# Stepwise substitutions in a minibinder against ATP synthase subunit delta

The target is ATP synthase subunit delta from an Armatimonadota bacterium.

Target sequence: MAASTAVARRYTEALFAAARDAGRIDAVEQDLATLEQITQQSPRVLEVIGNPLVPADRKLQILDRIFSDSVEPITLRLLHLLVEKRRSDVLPYLRGLYTEMANEYRGLLPAYVHSAIPLTTEEERALAARLAALTGKKIQLHSEVRPELIGGVLVHVGDTVIDGSVTGYLRQLRRRLKDALV

Starting binder: MSRAARSSRSRVERIDDLIDEVLLDVMPEYERMSRSSPNDEGRDRARYYYLRLRRMMERSRERRRRRR

This is the structural model for those sequences.
């Protein structure tokens, strides 16, 4: 398990580099989301592709029939390579690892917001804009309502957690974000 | 038959049918391979993988029959 994660990263890095060089990062990311969905809904695909009795030419035929008209050529080439190298075991890891690499390339910094009541669209924009100004990165904001926070907001950016669950939390949040990396 | 032509078949069903189409004519060869491996360990592994594949295809054919 640990070894296949490290190997999966190497294949994903190669895929990402090819996609970047071709200007197809978003398209390949969508392809991997589709692959993940199909293999989750149709687990027999991975069963066949991973079965050592099935000859490689039959595995490739199945993959081509499922994907050749719907994914980027780069994506299909990676699938072929995994069959040739007998490393279909990396398939379940590809989307997650690729999305990590794509987010890093885009300069996206995920931020997790838990609030006692839903933030308005304007509040979300303002929070994301302030976090972007403080960090120098674009912010991918993930919001969840946690009623137990009672009048507060919790923001997690990188390894920093901001607790603003008391009255005046917006003022504290703005000041902390302006004065420090958070 | 016109129901099959209407293509209300799910993506899962289409993929199962595809897998059956690609593999069906070679299943007897795979069975023979699972019985004739040169050592006990290899034969047991080949038998294991053959039986998994056969079970997968049997379930797919049963689902296809029920679609009618």
């Amino acid at each position: 398990m640990a070894a296949s994660t490290a190997v999966a990263r190497r294949y994903t890095e190669a895929l990402f580099a090819a996609a970047r060089d071709a200007g197809r990062i978003d398209a390949v990311e969508q392809d991997l989301a589709t692959l993940e969905q199909i293999t989750q809904q149709s687990p027999r695909v991975l069963e066949v592709i991973g079965n050592p009795l099935v000859p490689a030419d039959r595995k490739l035929q199945i993959l081509d029939r499922i994907f050749s008209d719907s994914v980027e050529p780069i994506t299909l080439r990676l699938l072929h390579l995994l069959v040739e190298k007998r490393r279909s075991d990396v398939l379940p890891y590809l989307r997650g690892l690729y999305t990590e690499m794509a987010n890093e390339y885009r300069g996206l910094l995920p931020a997790y917001v838990h609030s006692a009541i839903p933030l308005t669209t304007e509040e979300e924009r303002a929070l994301a804009a302030r976090l972007a100004a403080l960090t120098g990165k674009k912010i991918q904001l993930h919001s969840e309502v946690r009623p137990e926070l009672i009048g507060g907001v919790l923001v997690h950016v990188g390894d920093t957690v901001i607790d603003g669950s008391v009255t005046g939390y917006l003022r504290q949040l703005r000041r902390r974000l302006k004065d420090a990396l958070v | 038959m016109s129901r099959a032509a209407r293509s209300s078949r799910s993506r899962v069903e289409r993929i199962d049918d595809l897998i059956d189409e690609v593999l069906l004519d070679v299943m007897p060869e795979y069975e023979r391979m699972s019985r004739s491996s040169p050592n006990d360990e290899g034969r047991d592994r080949a038998r294991y993988y053959y039986l998994r594949l056969r079970r997968m295809m049997e379930r797919s054919r049963e689902r296809r029959r029920r679609r009618r």

Every structure and outcome here comes from computational prediction, and binding has not been measured.

## 1. p.Leu23Glu

The first substitution places a carboxylate at the binder's loop residue Leu23, which rests against target Val48. The modelled interface deteriorates, and the starting design remains the current lead. The variant has no reliably predicted position on the target. Another negative charge may be unwelcome in an already acidic stretch of the binder.

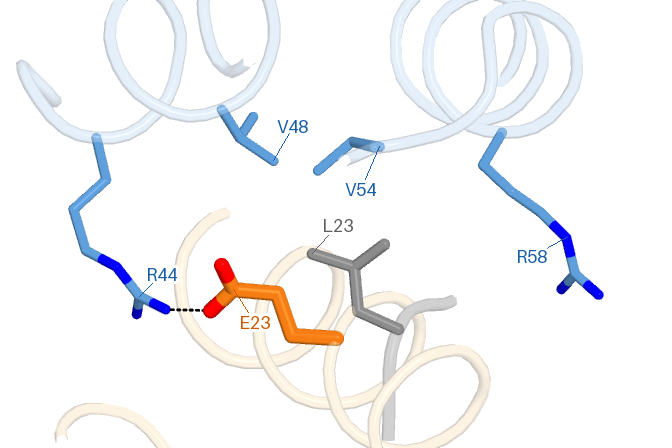
Binder p.Leu23Glu, with the old side chain in gray, the new one in orange, and target Arg44, Val48, Val54 and Arg58 in blue. Dashes in these pictures mark polar contacts in a single prediction; only those that persist from model to model count as bonds in the text.

## 2. p.Arg11Gln

Arg11, in the binder's first helix, lies against target Ile38 and hydrogen-bonds to target Gln41. With glutamine, the modelled interface is essentially unchanged, and the substitution is not kept. Gln11 only grazes both residues, and binder Met56 loses contact with target Glu47, suggesting that these interactions contribute little.

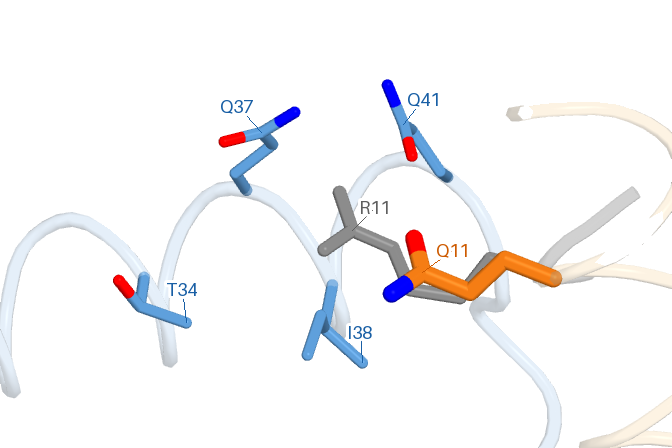
Binder p.Arg11Gln beside target Thr34, Gln37, Ile38 and Gln41.

## 3. p.Val22Ile, p.Ala46Val and p.Tyr49Phe

The binder's loop residue Val22 touches target Arg58, Gln61 and Ile62, with a backbone hydrogen bond to Arg58. In binder helix 3, Ala46 brushes target Leu53, while Tyr49 covers target Asn51, Pro52 and Leu53 and has a backbone hydrogen bond with Asn51.

The modelled interface deteriorates, so all three are dropped. No dependable binding mode emerges. Crowding at position 22 or loss of the tyrosine hydroxyl could matter, but the effects cannot be separated.

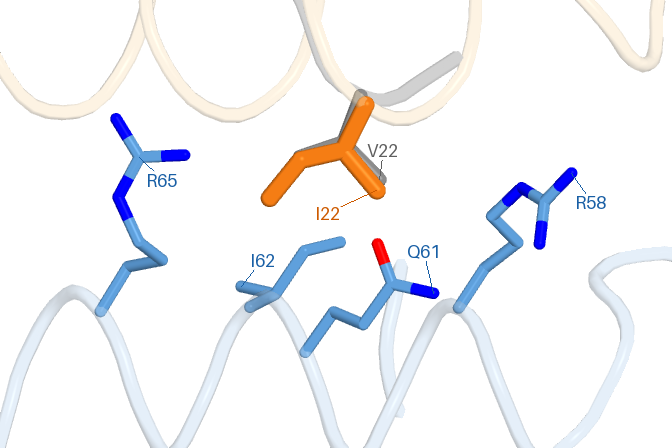
Binder p.Val22Ile among target Arg58, Gln61, Ile62 and Arg65.

## 4. p.Tyr30Trp

Tyr30, in binder helix 2, sits on target Val54 and Pro55. Enlarging the ring leaves the modelled interface about level, and tyrosine stays. Trp30 contacts target Leu53 and Val54 and hydrogen-bonds to that leucine's backbone, while binder Leu23 loses target Val48. The gains and losses may cancel.

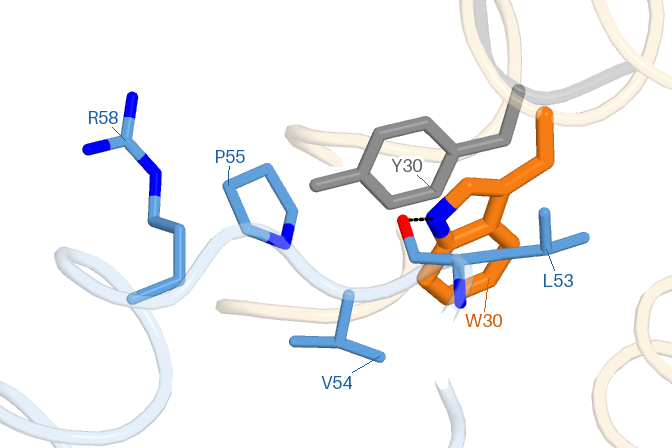
Binder p.Tyr30Trp with target Leu53, Val54, Pro55 and Arg58.

## 5. p.Leu18Gln, p.Glu21Arg and p.Arg63Glu

In binder helix 1, Leu18 leans on target Arg65 and Ile66, and Glu21 forms a salt bridge with that arginine. Binder Arg63, in helix 3, lies near the like charge of target Arg44.

Together the substitutions make the modelled interface deteriorate, and none is retained. The binder's placement becomes uncertain. Plausibly, a more polar position 18 and a positive charge facing target Arg65 outweigh any relief near Arg44.

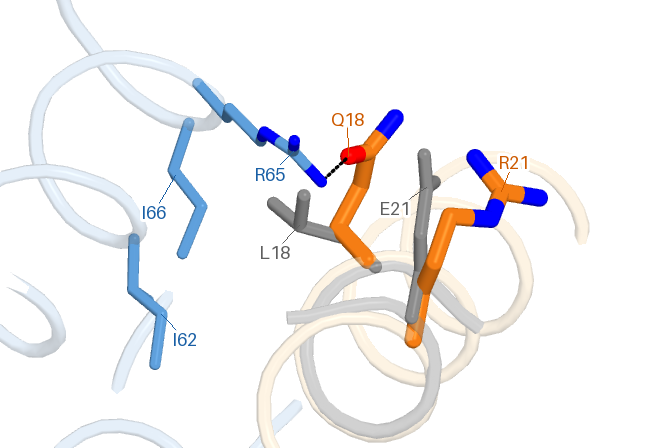
Binder p.Leu18Gln and p.Glu21Arg opposite target Ile62, Arg65 and Ile66.

## 6. p.Leu18Ile

Binder Leu18, against target Arg65 and Ile66, is exchanged for its isomer. The modelled interface improves, and this design becomes the current lead. Ile18 keeps both partners, and binder Leu23 now reaches target Ile62. Branching closer to the backbone may let the helix settle more snugly on this largely nonpolar patch.

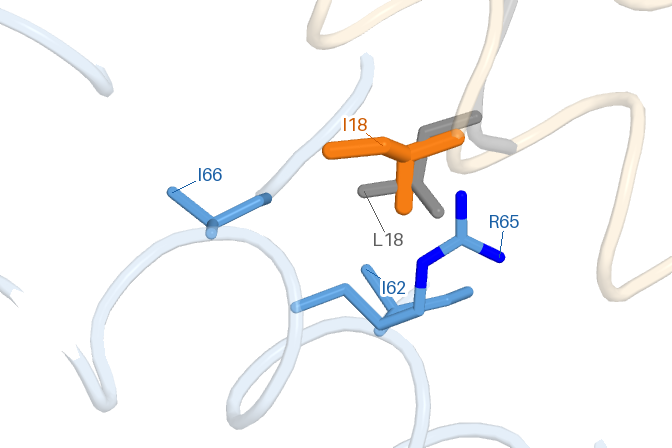
Binder p.Leu18Ile against target Ile62, Arg65 and Ile66.

## 7. p.Asp25Glu

This step lengthens the binder's loop residue Asp25, a salt-bridge partner of target Arg58. The modelled interface deteriorates, so aspartate stays.

Glu25 keeps the bridge, and binder Leu23 gains target Val54. However, binder Val22 loses its backbone hydrogen bond to Arg58, and binder Ile15 and Ile19 lose target Ser42 and Val48, respectively. Accommodating the extra methylene probably displaces the loop and adjoining helix.

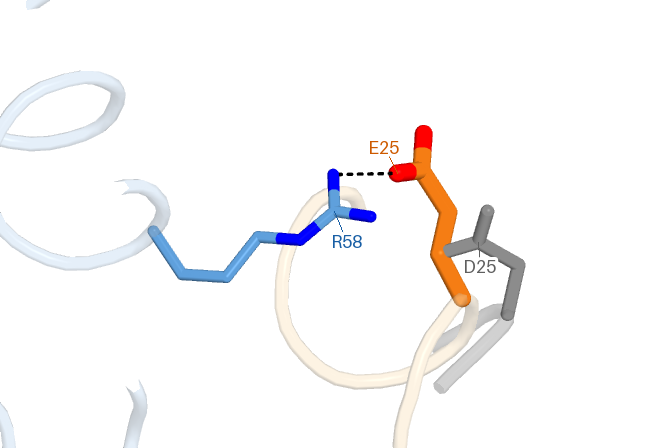
Binder p.Asp25Glu next to target Arg58.

## 8. p.Ala4Asn, p.Arg14Phe and p.Ile19Leu

All three sites lie in binder helix 1. Ala4 has no lasting target contact, Arg14 skims target Arg65 and Ile66, and Ile19 nestles among target Arg44, Val45, Val48 and Ile62. The modelled interface deteriorates sharply, and the set is discarded.

Asn4 stays free, Phe14 grazes Arg65, and Leu19 keeps the same neighbours. Binder Tyr30 gains a hydrogen bond to the backbone of target Leu53, but binder Asp16 stops packing against target Arg44, and binder Val22 loses target Gln61 and its backbone bond to Arg58. Altered branching at position 19 may shift the helix, though this is not isolated.

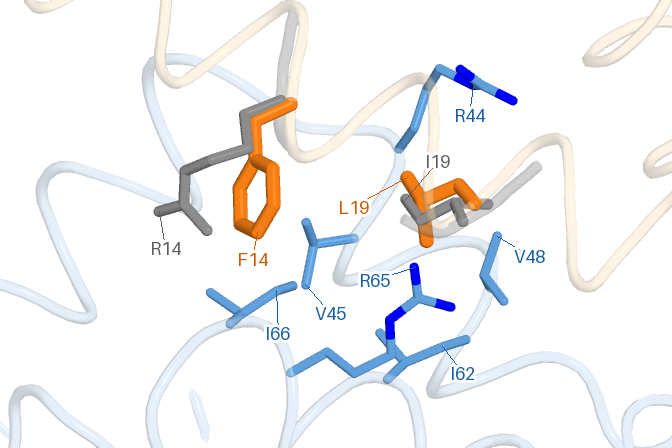
Binder p.Ile19Leu and p.Arg14Phe with target Arg44, Val45, Val48, Ile62, Arg65 and Ile66.

## 9. p.Arg3Val

Arg3, near the binder's amino terminus, makes no persistent contact with the target. The modelled interface holds steady with valine, and the current lead stands. Val3 is equally unengaged, which probably explains the indifference.

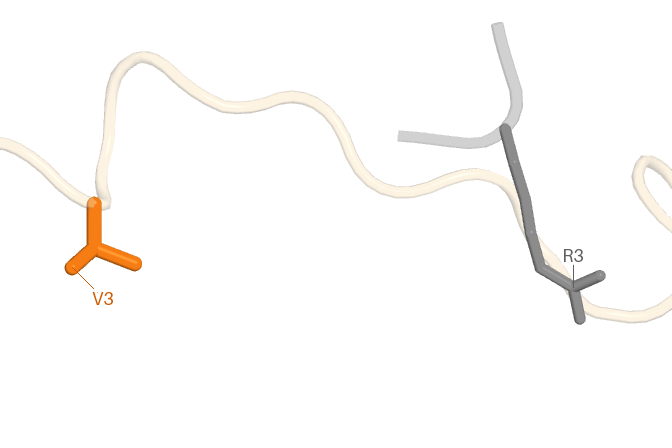
Binder p.Arg3Val, with the old binder overlaid on the new pose and no target residue near enough to draw.

## 10. p.Ser2Asn, p.Arg14Phe and p.Ala46Leu

Binder Ser2 has no regular partner, Arg14 lightly touches target Arg65 and Ile66, and Ala46 just reaches target Leu53. Here the modelled interface deteriorates, and nothing is carried forward. Asn2 remains free, Phe14 brushes only Arg65, and Leu46 still skims the target leucine. These marginal contacts do not explain the decline.

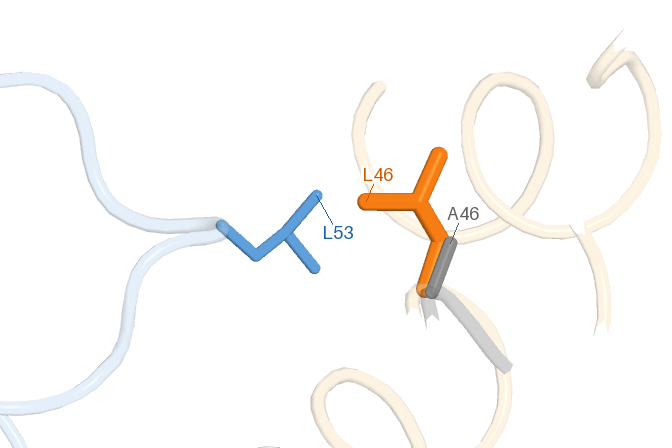
Binder p.Ala46Leu near target Leu53.

## 11. p.Arg3Val, p.Ser8Arg and p.Ser60Gly

Binder Arg3 and Ser8 lack stable target contacts, whereas Ser60, in helix 3, touches and hydrogen-bonds to target Arg44. The modelled interface improves, and all three substitutions enter the current lead.

Val3 and Arg8 remain unengaged, Gly60 scarcely meets Arg44, and binder Arg59 gains a salt bridge with target Glu47. Removing the serine side chain may let helix 3 adjust. Since p.Arg3Val alone is neutral, the other two are likelier contributors, but neither is tested separately.

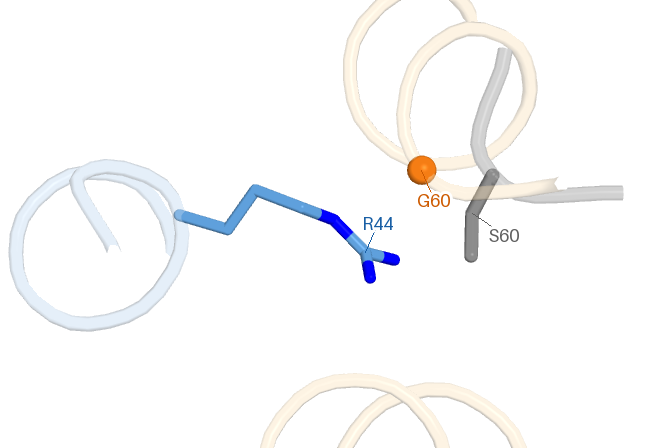
Binder p.Ser60Gly beside target Arg44.

## 12. p.Asp16Glu

Asp16, in binder helix 1, both rests on target Arg44 and forms a salt bridge with it. With the longer acid, the modelled interface deteriorates markedly, so aspartate is retained.

Glu16 preserves the bridge but not the packing. Although binder Tyr49 gains contact with target Leu53, binder Ile15 and Ile18 lose target Ser42 and Ile62, respectively, and the backbone bond from binder Val22 to target Arg58 disappears. As in step 7, a longer salt bridge seems to disturb the surrounding fit.

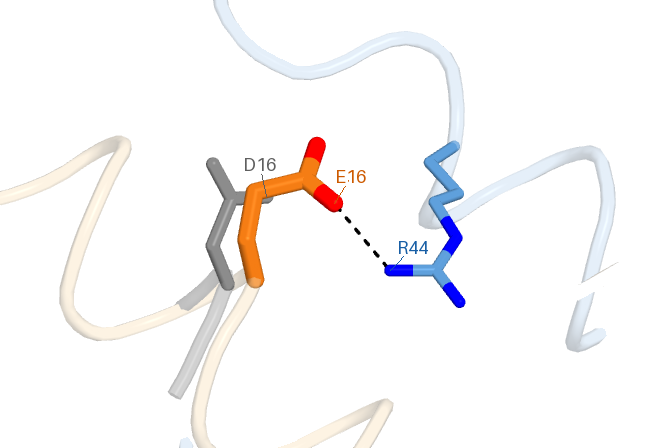
Binder p.Asp16Glu facing target Arg44.

## 13. p.Asp16Gly, p.Leu23Phe and p.Met56Phe

Binder Asp16 pairs with target Arg44, and binder Leu23 touches target Val48 and Ile62. Met56, in binder helix 3, lies across target Arg44, Glu47 and Val48, with a backbone hydrogen bond to Arg44.

The modelled interface deteriorates severely, and the variant is set aside. No trustworthy arrangement is predicted. The missing carboxylate, a helix loosened by glycine, or two bulky rings could each contribute.

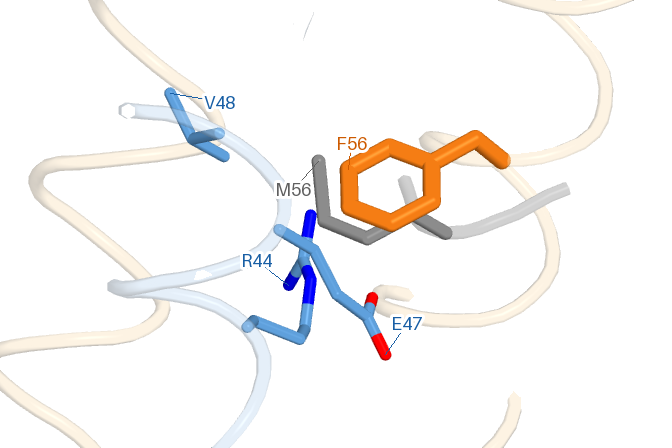
Binder p.Met56Phe with target Arg44, Glu47 and Val48.

## 14. p.Leu23Lys

Lysine replaces binder Leu23, which contacts target Val48 and Ile62. The modelled interface improves, making this the current lead.

Lys23 gives up that packing and takes over the backbone hydrogen bond to target Arg58 from binder Val22. Binder Leu24 gains target Val54, binder Asp25 regains its bridge to Arg58, and binder Val26 moves from Arg58 to target Leu53. Binder Ile19 loses target Ile62. The benefit appears to come from a rearranged loop. Given glutamate's result in step 1, positive charge may suit this acidic segment.

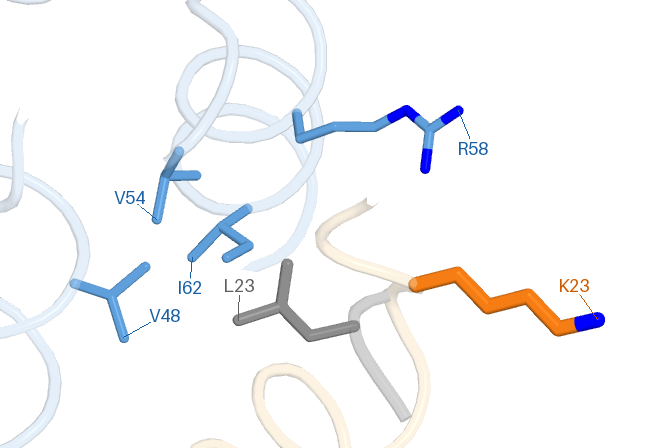
Binder p.Leu23Lys among target Val48, Val54, Arg58 and Ile62.

## 15. p.Tyr49Asn

Binder Tyr49 spans the target loop of Asn51, Pro52 and Leu53, with a backbone hydrogen bond to Asn51. With asparagine the modelled interface deteriorates steeply, and tyrosine stays. Asn49 retains the bond and the same partners, while binder Val12 loses target Gln41. A small amide probably covers the proline and leucine less effectively than an aromatic ring.

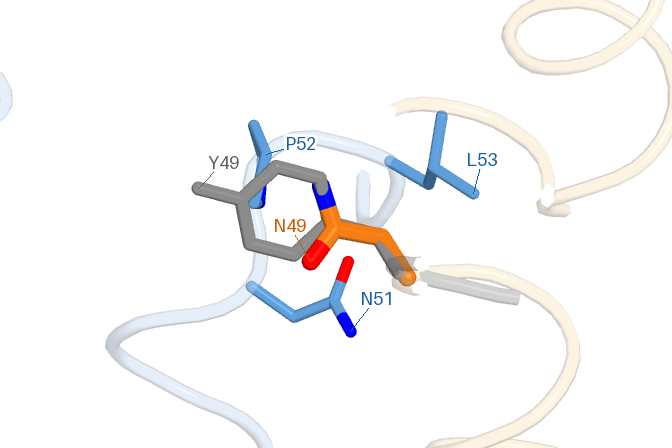
Binder p.Tyr49Asn against target Asn51, Pro52 and Leu53.

## 16. p.Ala4Asn

Binder Ala4, early in helix 1, has no consistent target partner. The modelled interface is much the same after substitution, so the current lead is kept. Asn4 also finds no partner, suggesting that the decline in step 8 arises from the other substitutions.

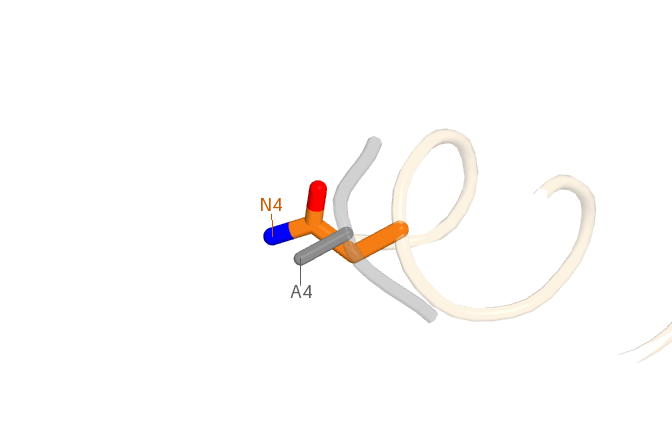
Binder p.Ala4Asn, with no target residue close enough to show.

## 17. p.Ile19Leu, p.Glu29Asp and p.Leu53Ile

Binder Ile19 now contacts target Arg44 and Val45. Glu29, in binder helix 2, touches target Leu53, while the binder's own Leu53, in helix 3, meets target Val54. The modelled interface deteriorates greatly, and all three are rejected.

Each new residue keeps its partners, with Leu19 adding target Val48 and Ile62 and Ile53 adding Val48. Yet binder Ile18 loses target Ile62, and binder Leu24 loses target Val54. Both sets containing p.Ile19Leu fare very poorly, which casts suspicion on it without isolating it.

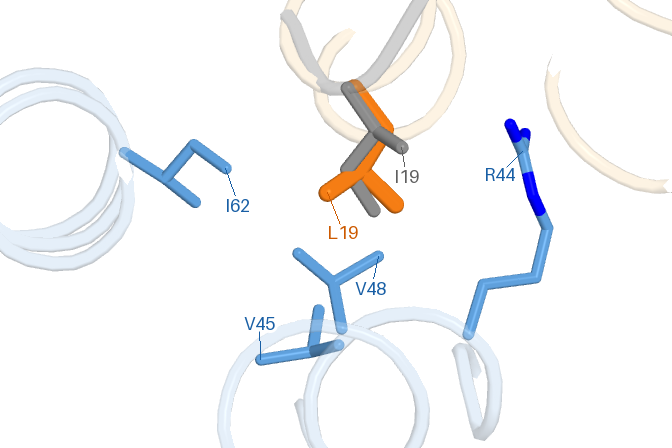
Binder p.Ile19Leu amid target Arg44, Val45, Val48 and Ile62.

## 18. p.Lys23Arg, p.Glu29Pro and p.Arg63Met

Binder Lys23 has a backbone hydrogen bond with target Arg58, Glu29 rests on target Leu53, and Arg63 grazes target Arg44. The modelled interface deteriorates, leaving the current lead in place. Arg23 and Pro29 preserve their predecessors' contacts, and Met63 has no lasting one. Proline may strain helix 2, but the contacts reveal no clear cause.

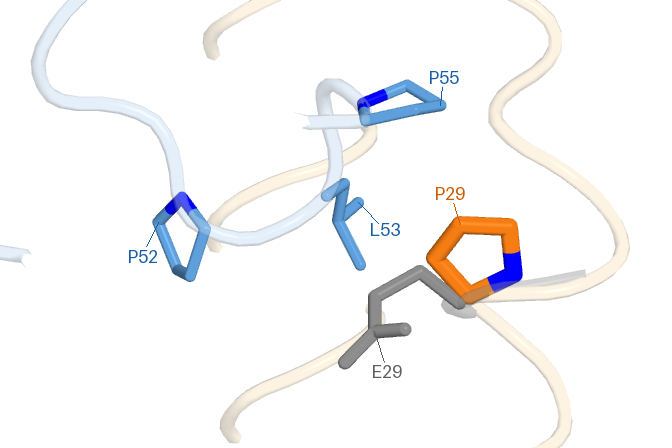
Binder p.Glu29Pro near target Pro52, Leu53 and Pro55.

## Final design

The best design is the lead from step 14, carrying p.Arg3Val, p.Ser8Arg, p.Leu18Ile, p.Leu23Lys and p.Ser60Gly. Its modelled interface is confidently predicted and greatly improved over the start.

Final sequence: MSVAARSRRSRVERIDDIIDEVKLDVMPEYERMSRSSPNDEGRDRARYYYLRLRRMMERGRERRRRRR

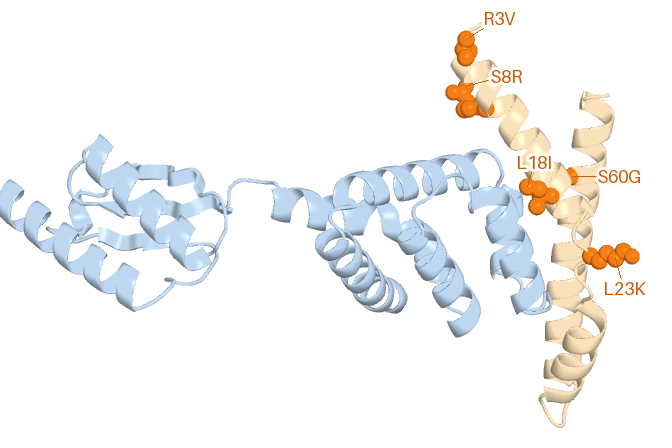
The final complex, with the target in pale blue, the binder in pale orange, and side chains that differ from the start as orange spheres.

## What the predictions favor

Along binder helix 1, the predictions favor branched nonpolar side chains: Ile15, Ile18 and Ile19, followed by loop residue Val22, together cover target Ile38, Val45, Ile62 and Ile66. Isoleucine outperforms leucine at position 18, and possibly at 19.

Acids border this patch. Binder Asp16 and Asp20 pair with target Arg44, Glu21 with target Arg65, and Asp25 with target Arg58. Positions 16 and 25 prefer the shorter aspartate. Position 23 favors lysine, in a loop that keeps a backbone hydrogen bond to Arg58.

The target loop from Asn51 to Val54 appears to want broad nonpolar cover, supplied by binder Tyr49 alongside Leu24, Val26, Tyr30, Met33 and Leu53, with Met56 on nearby target Val48. Binder positions 3, 4, 11 and 30 tolerate the single substitutions tried.

The predictions argue against glutamate at binder positions 16, 23 or 25, and against trading the ring at 49 for a small amide. Even a conservative substitution that keeps its own partners can disturb the modelled fit elsewhere.